# Designing a minibinder for a Fructobacillus helix-turn-helix regulator

How can a small protein cover a greasy patch while satisfying the charges and backbone groups around it? This site, on a helix-turn-helix transcriptional regulator from Fructobacillus, mixes leucines and isoleucines with acidic and basic side chains. Burying nonpolar surface is generally favorable, but any polar group stripped of water needs a new partner.

Target sequence: MKVPNMKQRLSYLIREFRMKKGWTQEEMSRHSGLSQRMISNLEQSLPGYSIRLDYAKKLAKVMDMSLSEFIETIDIDEED

Starting binder, 66 residues: PVSEDEFFFYILRAIKRYKKNGGSIKKVKALLKRIDDDEDNEYALPEGFAKLAKEMGMEDLLKELQ

Predicted starting complex, target first:
């Protein structure tokens, strides 16, 4: 079984969205309600931190996505 | 035991395995919609997730968490 890339997918999604909006991490923090440190941690795909489901809901909301859409977007096919 | 501090990660993997094992995609989407609509979702996963999955008849999904 390959190492899952779900955290990497989440990192990519956050970074791509932020770049598309032209937002800094601080601006992303203000709009999402998550701390700037949490935004940075998520973008770096750092191991050992926890993320709660309510944090995922906040990210989905700022991205104008339902939770279902958000989770399916970062759901990955890990074969290799 | 598996780290509970990464419950978001475990929910995603549990859902992936449930779908891969022939679980209903419609039920997965309904589960996620119920979680999204729950205003009191400050629950500790997997407890909150497990309760909702049981209500929806998705106990096979719960086995993927444990």
């Amino acid at each position: 079984m390959k190492v899952p890339n779900m955290k990497q997918r989440l990192s990519y999604l956050i970074r791509e969205f932020r770049m598309k909006k032209g937002w800094t991490q601080e601006e992303m923090s203000r709009h999402s309600g998550l701390s700037q440190r949490m935004i940075s941690n998520l973008e770096q795909s750092l191991p050992g931190y926890s993320i709660r489901l309510d944090y995922a809901k906040k990210l989905a909301k700022v991205m104008d996505m339902s939770l279902s859409e958000f989770i399916e977007t970062i759901d990955i096919d890990e074969e290799d | 035991p598996v780290s509970e501090d990464e419950f978001f990660f475990y929910i995603l993997r549990a859902i992936k395995r449930y779908k891969k094992n022939g679980g209903s995609i419609k039920k997965v989407k309904a589960l996620l919609k119920r979680i999204d609509d729950d205003e009191d979702n400050e629950y500790a996963l997997p407890e909150g997730f497990a309760k909702l999955a049981k209500e929806m008849g998705m106990e096979d999904l719960l086995k993927e968490l444990q």

All structures and binding outcomes here are computational predictions, and none comes from experiment. Each variant makes replacements in the baseline, the best binder up to that point.

## The loop after the second helix

Problem: Binder Asn41 rests against target Lys57, while Ala44 has no lasting contact. What does N41D + A44S do?

Solution: It is expected to enhance affinity greatly and becomes the baseline. Asp41 forms a salt bridge with target Lys57, despite lying against the like-charged Asp54. Ser44 meets target Leu53 and Asp54, and binder Asp5 and Phe8 gain backbone hydrogen bonds to target Ile51. A better-anchored loop may help seat the whole binder, though the two replacements cannot be credited separately.

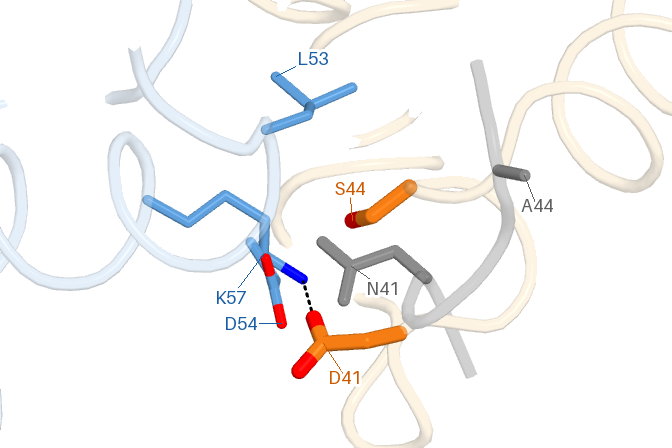
N41D + A44S beside target Leu53, Asp54 and Lys57, with old side chains gray, new ones orange and target residues blue. Only one of the repeated predictions is pictured each time, with dashes for its possible hydrogen bonds; only those that persist from model to model count as bonds in the text.

## The helices facing the nonpolar patch

Problem: Binder Phe8 lies among target Ile51, Leu53, Ala56, Phe70, Ile71 and Ile74. Leu12 touches target Met6, Ile71 and Ile74, and Asp36 hydrogen-bonds to the backbone of target Leu67. How does F8H + L12A + D36E fare?

Solution: It comes out far behind in the prediction. His8 contacts only target Arg52 and Leu53, Ala12 has no regular partner, and Glu36 touches target Ser66 and Leu67 without the hydrogen bond. Lost nonpolar burial is a plausible cause.

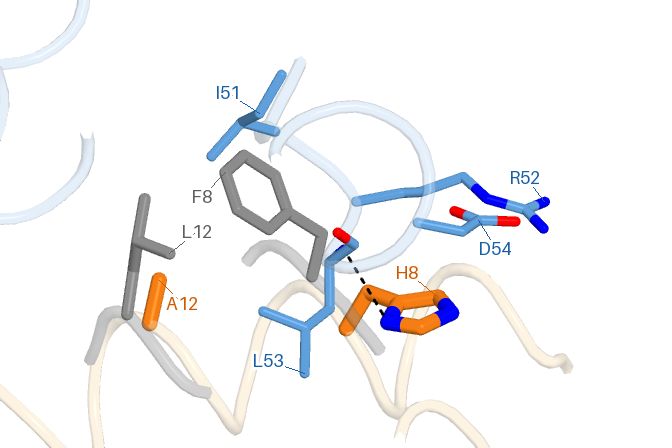
F8H + L12A near target Ile51, Arg52 and Leu53, with the old binder overlaid on the new pose.

Problem: Suppose binder Leu12 stays, and only Phe8 in its nonpolar pocket and Asp36 beside target Leu67 change. What follows from F8H + D36E?

Solution: Predicted binding diminishes sharply. The binder repositions, with His8 against target Arg52 and Leu53. Glu36 keeps the hydrogen bond, so suspicion falls on histidine, which is smaller and more polar than phenylalanine.

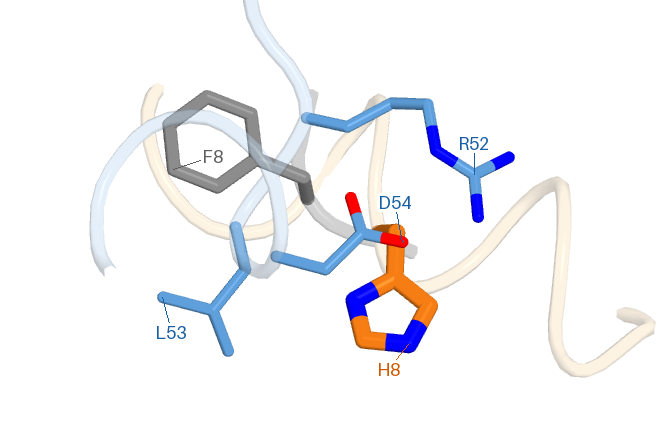
F8H near target Arg52, Leu53 and Asp54, with the old binder overlaid on the new pose.

Problem: Binder Phe7 leans on target Leu53. What happens when it changes along with the same pair, in F7M + F8H + D36E?

Solution: This variant is inferior to the baseline by the score. The binder moves, Met7 finds no consistent partner, and His8 touches target Arg52 and bonds to the backbone of Leu53. That polar bond apparently cannot repay the cost of vacating the pocket.

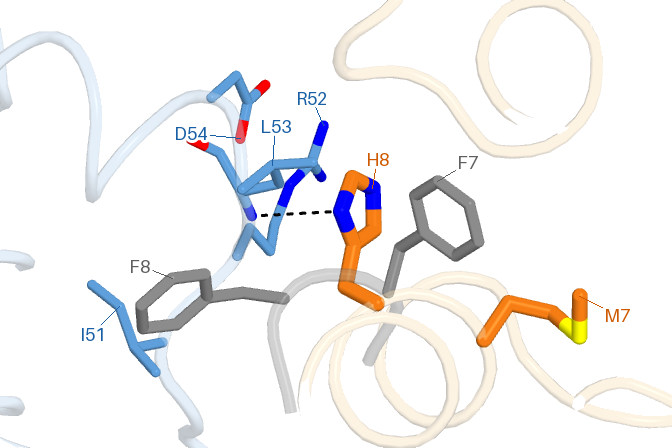
F7M + F8H near target Ile51, Arg52 and Leu53, with the old binder overlaid on the new pose.

Problem: Binder Leu12 touches target Met6, Ile71 and Ile74, while Ile35 touches target Leu53 and Leu67 and bonds through its backbone to Lys57. Binder Leu45 and Leu65 lack persistent contacts. What is the effect of L12A + I35V + L45K + L65M?

Solution: The set is predicted to boost binding and is carried forward. Val35 preserves the old contacts, Ala12 retains only target Met6, and binder Ile11 now reaches target Leu53. Binder Lys45 and Met65 remain out of contact. These contacts do not readily explain the gain, but a large side chain at position 12 appears dispensable.

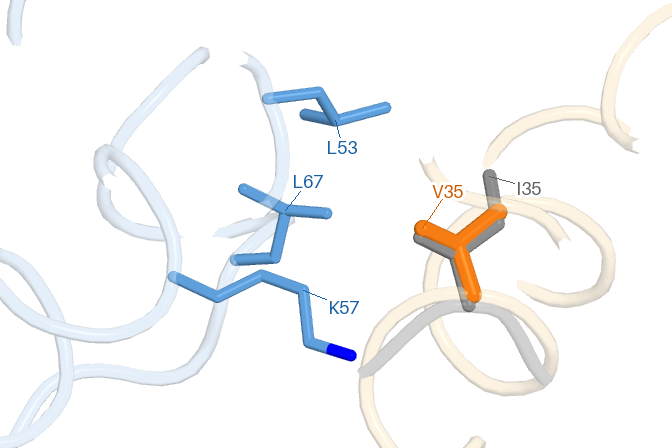
I35V beside target Leu53, Lys57 and Leu67.

Problem: In this baseline, binder Phe7 still meets target Leu53, Phe8 fills the pocket and Asp36 bonds to target Leu67. How does F7M + F8H + D36E perform here?

Solution: It is predicted to be strongly deleterious. Met7 disengages, His8 keeps only target Ile51 and Leu53, and Glu36 loses the hydrogen bond. A new salt bridge from binder Lys16 to target Asp77 seems poor compensation for the lost burial.

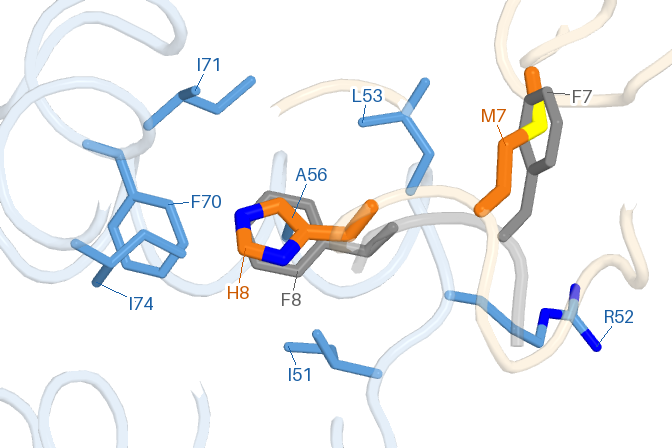
F7M + F8H with target Ile51, Leu53, Phe70 and Ile74.

## The rim of the patch and the pocket within

Problem: Binder Glu4 pairs with target Arg52, Glu6 touches target Ser50, Phe7 meets target Leu53 and Asp36 bonds to target Leu67. What results from E4R + E6V + F7L + D36M?

Solution: The variant is expected to reduce affinity. Arg4 loses the salt bridge, which binder Asp5 takes over while giving up its backbone bond to target Ile51. Val6 now meets target Leu53 and Leu7 target Ser50, an exchange of partners. Met36 spreads over target Lys57, Ala60, Lys61 and Leu67 without the hydrogen bond. Disturbed polar pairing may outweigh the added surface.

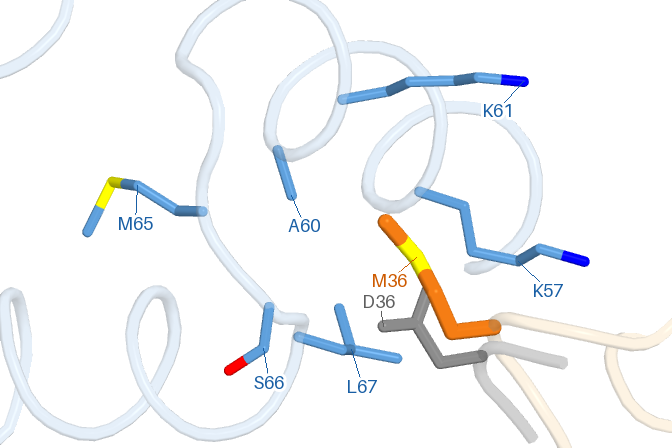
D36M among target Lys57, Ala60, Lys61 and Leu67.

Problem: Binder Glu6 lies against target Ser50, Phe8 occupies the pocket, and Lys19 grazes target Glu72 and Asp75. Where does E6D + F8Q + K19D land?

Solution: Far behind, in the prediction. None of the new side chains holds a contact, and the binder settles differently, with Arg13 pairing with target Glu78. Glutamine's amide probably suits the pocket poorly, and Asp19 may add repulsion near the acidic rim.

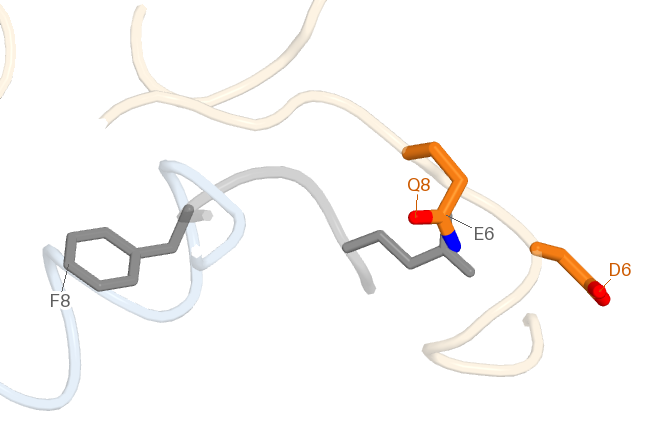
E6D + F8Q, with the old binder overlaid on the new pose and no target residue near enough to draw.

Problem: Binder Ile11 touches target Leu53, Arg13 skims target Met6 and Asp36 bonds to target Leu67. Lys16 contacts target Met6, pairs with Asp75 and bonds to the backbone of Ile76. What does I11T + R13T + K16G + D36N do?

Solution: It is predicted to be roughly neutral, and the baseline stays. Thr11, Thr13 and Gly16 make only glancing contacts, Asn36 touches target Leu67 without the bond, and binder Ala12 gains target Ile71. The lost polar interactions may be worth little because water competes for them.

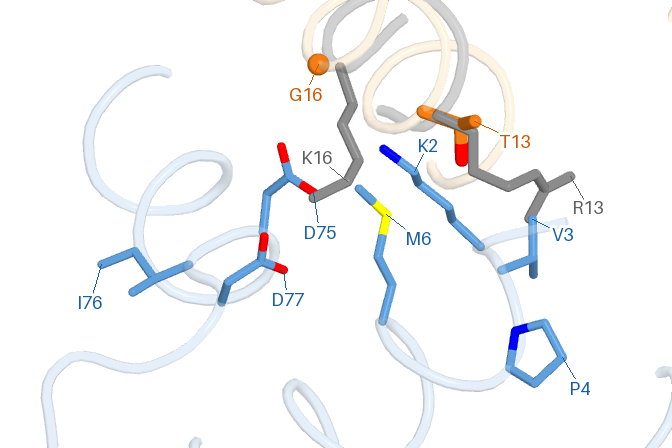
R13T + K16G near target Met6, Asp75, Ile76 and Asp77.

Problem: Binder Phe8 reaches target Phe70 in the pocket, and Asp36 bonds to target Leu67. How does F8H + D36E behave on the baseline carrying Ala12 and Val35?

Solution: By the score, it is greatly inferior. His8 contacts target Ile51, Arg52 and Leu53 but loses Ala56, Phe70, Ile71 and Ile74. Glu36 lacks the hydrogen bond, and binder Asp5 loses its bond to target Ile51. Histidine seems to favor the pocket's mouth, where it bonds to the target backbone.

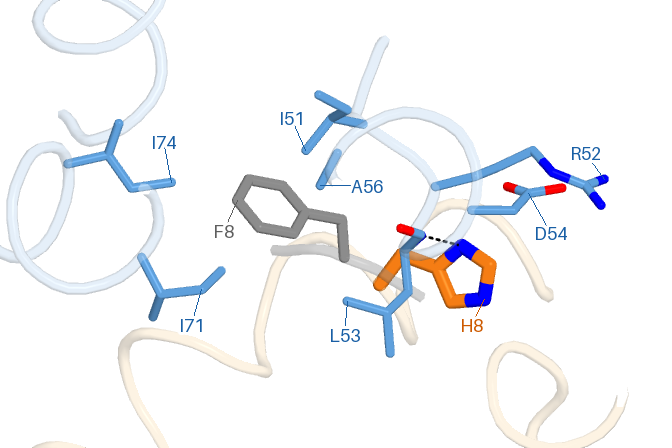
F8H with target Ile51, Arg52, Leu53, Ile71 and Ile74.

Problem: Binder Glu59, in the fourth helix, has no regular target partner. What if it changes together with the pocket residue and the neighbor of target Leu67, in F8H + D36E + E59D?

Solution: A large loss of affinity is expected. Asp59 stays out of contact, His8 touches only target Ile51 and Arg52, and Glu36 merely rests against target Leu67. The underfilled pocket is again the likely cause.

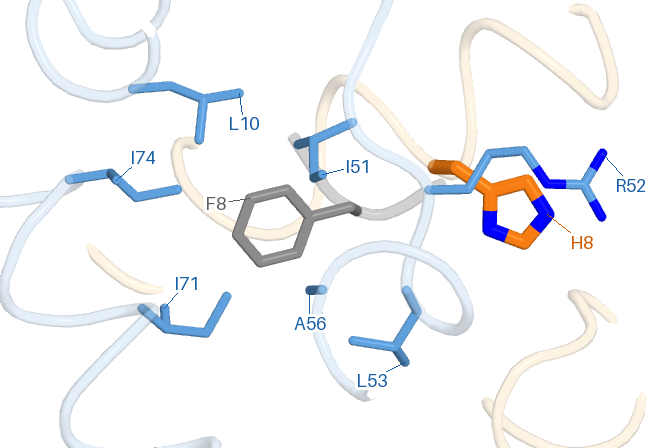
F8H with target Leu10, Ile51, Arg52 and Leu53.

## Along the first helix

Problem: Binder Asp5 shares a backbone hydrogen bond with target Ile51, Lys16 engages target Met6, Asp75 and Ile76, and Lys20 has no stable partner. What comes of D5Q + K16R + K20R?

Solution: This variant comes out ahead in the prediction and becomes the baseline. Gln5 keeps the bond to target Ile51 and adds hydrogen bonds with Ser50. Arg16 gives up target Ile76 but retains Met6 and pairs with both Asp75 and Glu78, as its broad guanidinium group permits. Arg20 remains free. Either end of the helix could supply the gain.

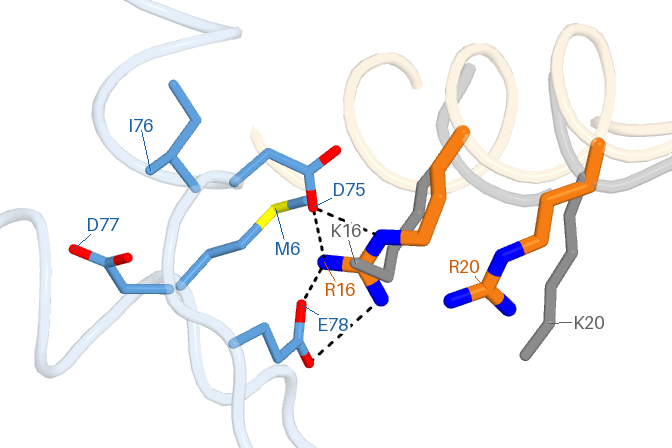
K16R + K20R near target Met6, Asp75, Asp77 and Glu78.

Problem: Binder Phe8 sits in the pocket, Arg20 is unpartnered and Asp36 bonds to target Leu67. How does F8H + R20K + D36E compare?

Solution: It is predicted to diminish binding greatly. His8 stops at target Ile51, Arg52 and Leu53, Lys20 brushes target Asp77, and Glu36 loses the hydrogen bond. Binder Gln5 also loses bonds to the backbone of target Ser50 and Ile51, suggesting that pocket filling and backbone pairing are coupled.

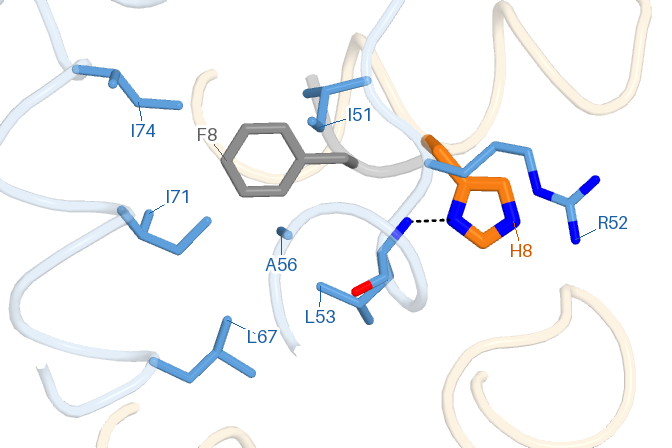
F8H with target Ile51, Arg52, Leu53 and Leu67.

Problem: Binder Phe9 contacts target Met6, Lys7, Leu10, Ser50 and Ile51. Lys19 just reaches target Glu72, and Leu32 covers target Leu67, Ser68 and Ile71. What does F9Y + K19P + L32Y bring?

Solution: The prediction is strongly deleterious. Tyr9 loses target Leu10 and Ile51, Pro19 has no partner, and Tyr32 keeps the old neighbors. Binder Gln5 and Phe8 both lose their backbone bonds to target Ile51. The added hydroxyls may be awkward to bury, or proline may distort the first helix.

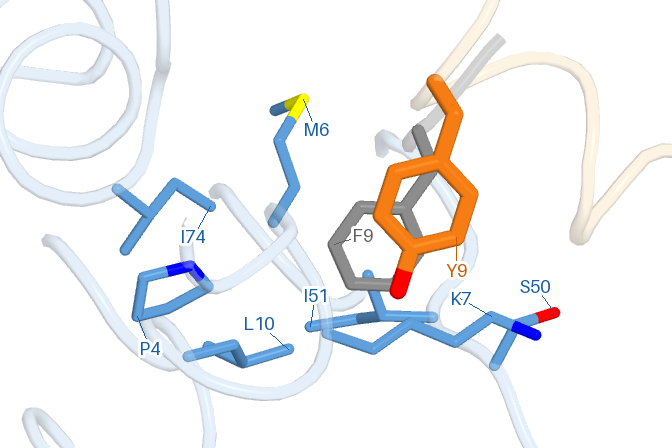
F9Y among target Met6, Lys7, Leu10, Ser50 and Ile51.

## The pocket, the second helix and the adjoining loop

Problem: Binder Phe8 fills the pocket, Arg16 pairs with target Asp75 and Glu78, and binder Leu32 and Asp36 both meet target Leu67. What happens with F8L + R16Q + L32E + D36L?

Solution: It is far inferior by the score. The binder cannot be placed reliably, so no new contacts can be assigned. A charge facing nonpolar surface at position 32 and the missing ring at position 8 are only possible explanations.

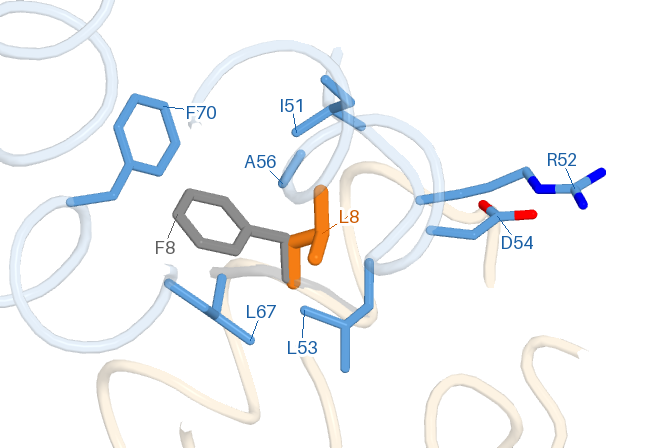
F8L near target Ile51, Leu53 and Phe70, with the variant overlaid on the earlier design's pose.

Problem: Binder Asp41 pairs with target Lys57, Ser44 touches target Leu53 and Asp54, and Phe8 occupies the pocket. How does F8A + D41H + S44L turn out?

Solution: It is expected to reduce affinity severely. Ala8 reaches only target Ile51, Arg52 and Leu53, His41 hardly meets target Lys57, and Leu44 keeps serine's neighbors. Both the emptied pocket and the broken salt bridge may contribute.

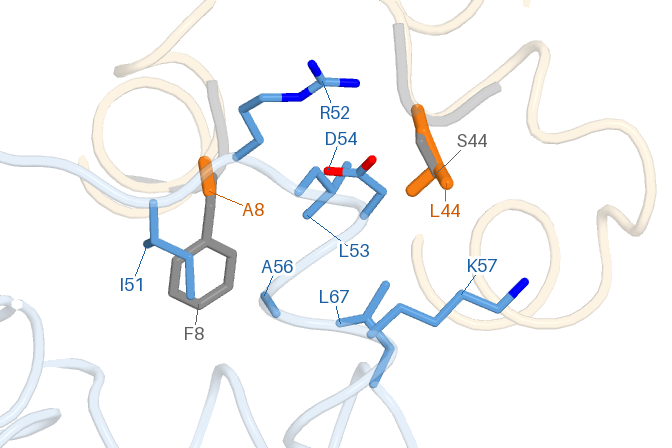
F8A + S44L near target Ile51, Leu53, Asp54 and Lys57.

Problem: Binder Arg20 has no lasting contact, and Asp36 bonds to the backbone of target Leu67. What is the effect of R20K + D36E?

Solution: Predicted binding is about unchanged, and the baseline is kept. Lys20 pairs with target Asp77, while Glu36 retains the hydrogen bond and touches target Ser66. Since adding F8H to this same pair produces a large predicted loss, the comparison singles out F8H as the damaging replacement.

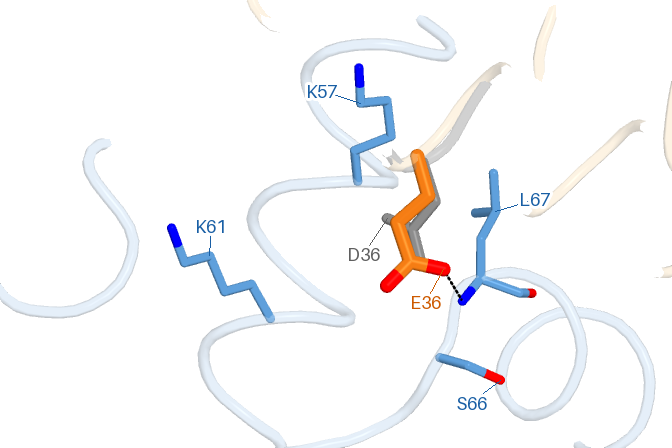
D36E beside target Lys57, Lys61, Ser66 and Leu67.

Problem: Binder Phe8 is in the pocket, Leu32 covers target Leu67, Ser68 and Ile71, and the backbone of Asp38 bonds to target Lys57. What does F8Q + L32F + D38N do?

Solution: It falls far behind in the prediction. No trustworthy arrangement of the complex emerges, so contacts cannot explain the result. Placing a polar amide at the pocket position is a likely factor, although the other replacements may matter too.

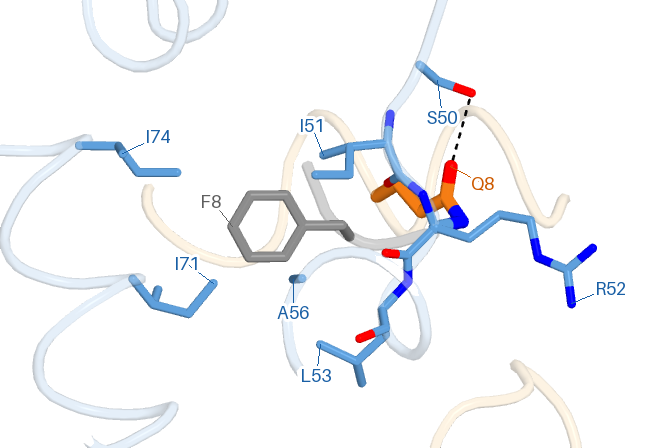
F8Q with target Ile51, Leu53, Ala56, Ile71 and Ile74.

## The whole interface

The best design carries D5Q + L12A + K16R + K20R + I35V + N41D + A44S + L45K + L65M. It is far superior to the start by the score, and its interface is predicted with confidence.

Final sequence: PVSEQEFFFYIARAIRRYKRNGGSIKKVKALLKRVDDDEDDEYSKPEGFAKLAKEMGMEDLLKEMQ

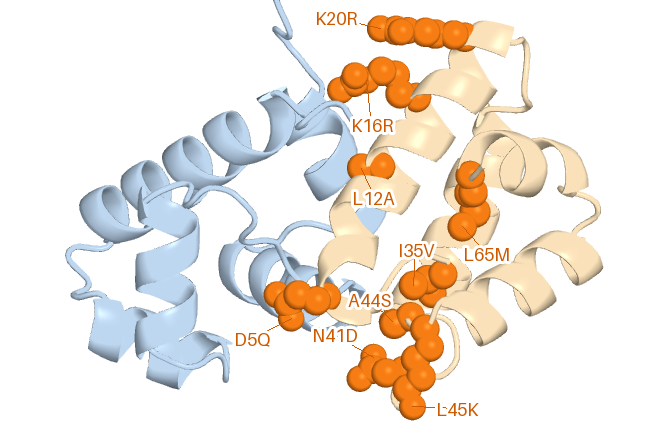
The final complex, with the target pale blue, the binder pale orange and side chains that differ from the start as orange spheres.

Above all, the predictions favor phenylalanine at binder position 8, filling the pocket formed by target Ile51, Leu53, Ala56, Phe70, Ile71 and Ile74. Every variant with histidine, glutamine, leucine or alanine there falls behind, though only histidine's effect is isolated. Around it, the favored designs keep nonpolar side chains: binder Phe7 against target Leu53, Phe9 against target Met6 and Leu10, and binder Leu32 and Val35 over target Leu67.

At the rim, the predictions favor complementary polar groups, each supported only in combination with other changes. Binder Asp41 and Ser44 face target Lys57 and Asp54, binder Glu4 pairs with target Arg52, Gln5 bonds to target Ser50 and Ile51, and Arg16 bridges target Asp75 and Glu78. Binder positions 11, 12, 13, 16, 20 and 36 appear fairly forgiving.

Beyond replacing Phe8, the changes to avoid are combinations that break the backbone pairing with target Ile51, including the one with proline in the first helix and tyrosines at binder positions 9 and 32. In these predictions, extra salt bridges at the edge never make up for an underfilled pocket.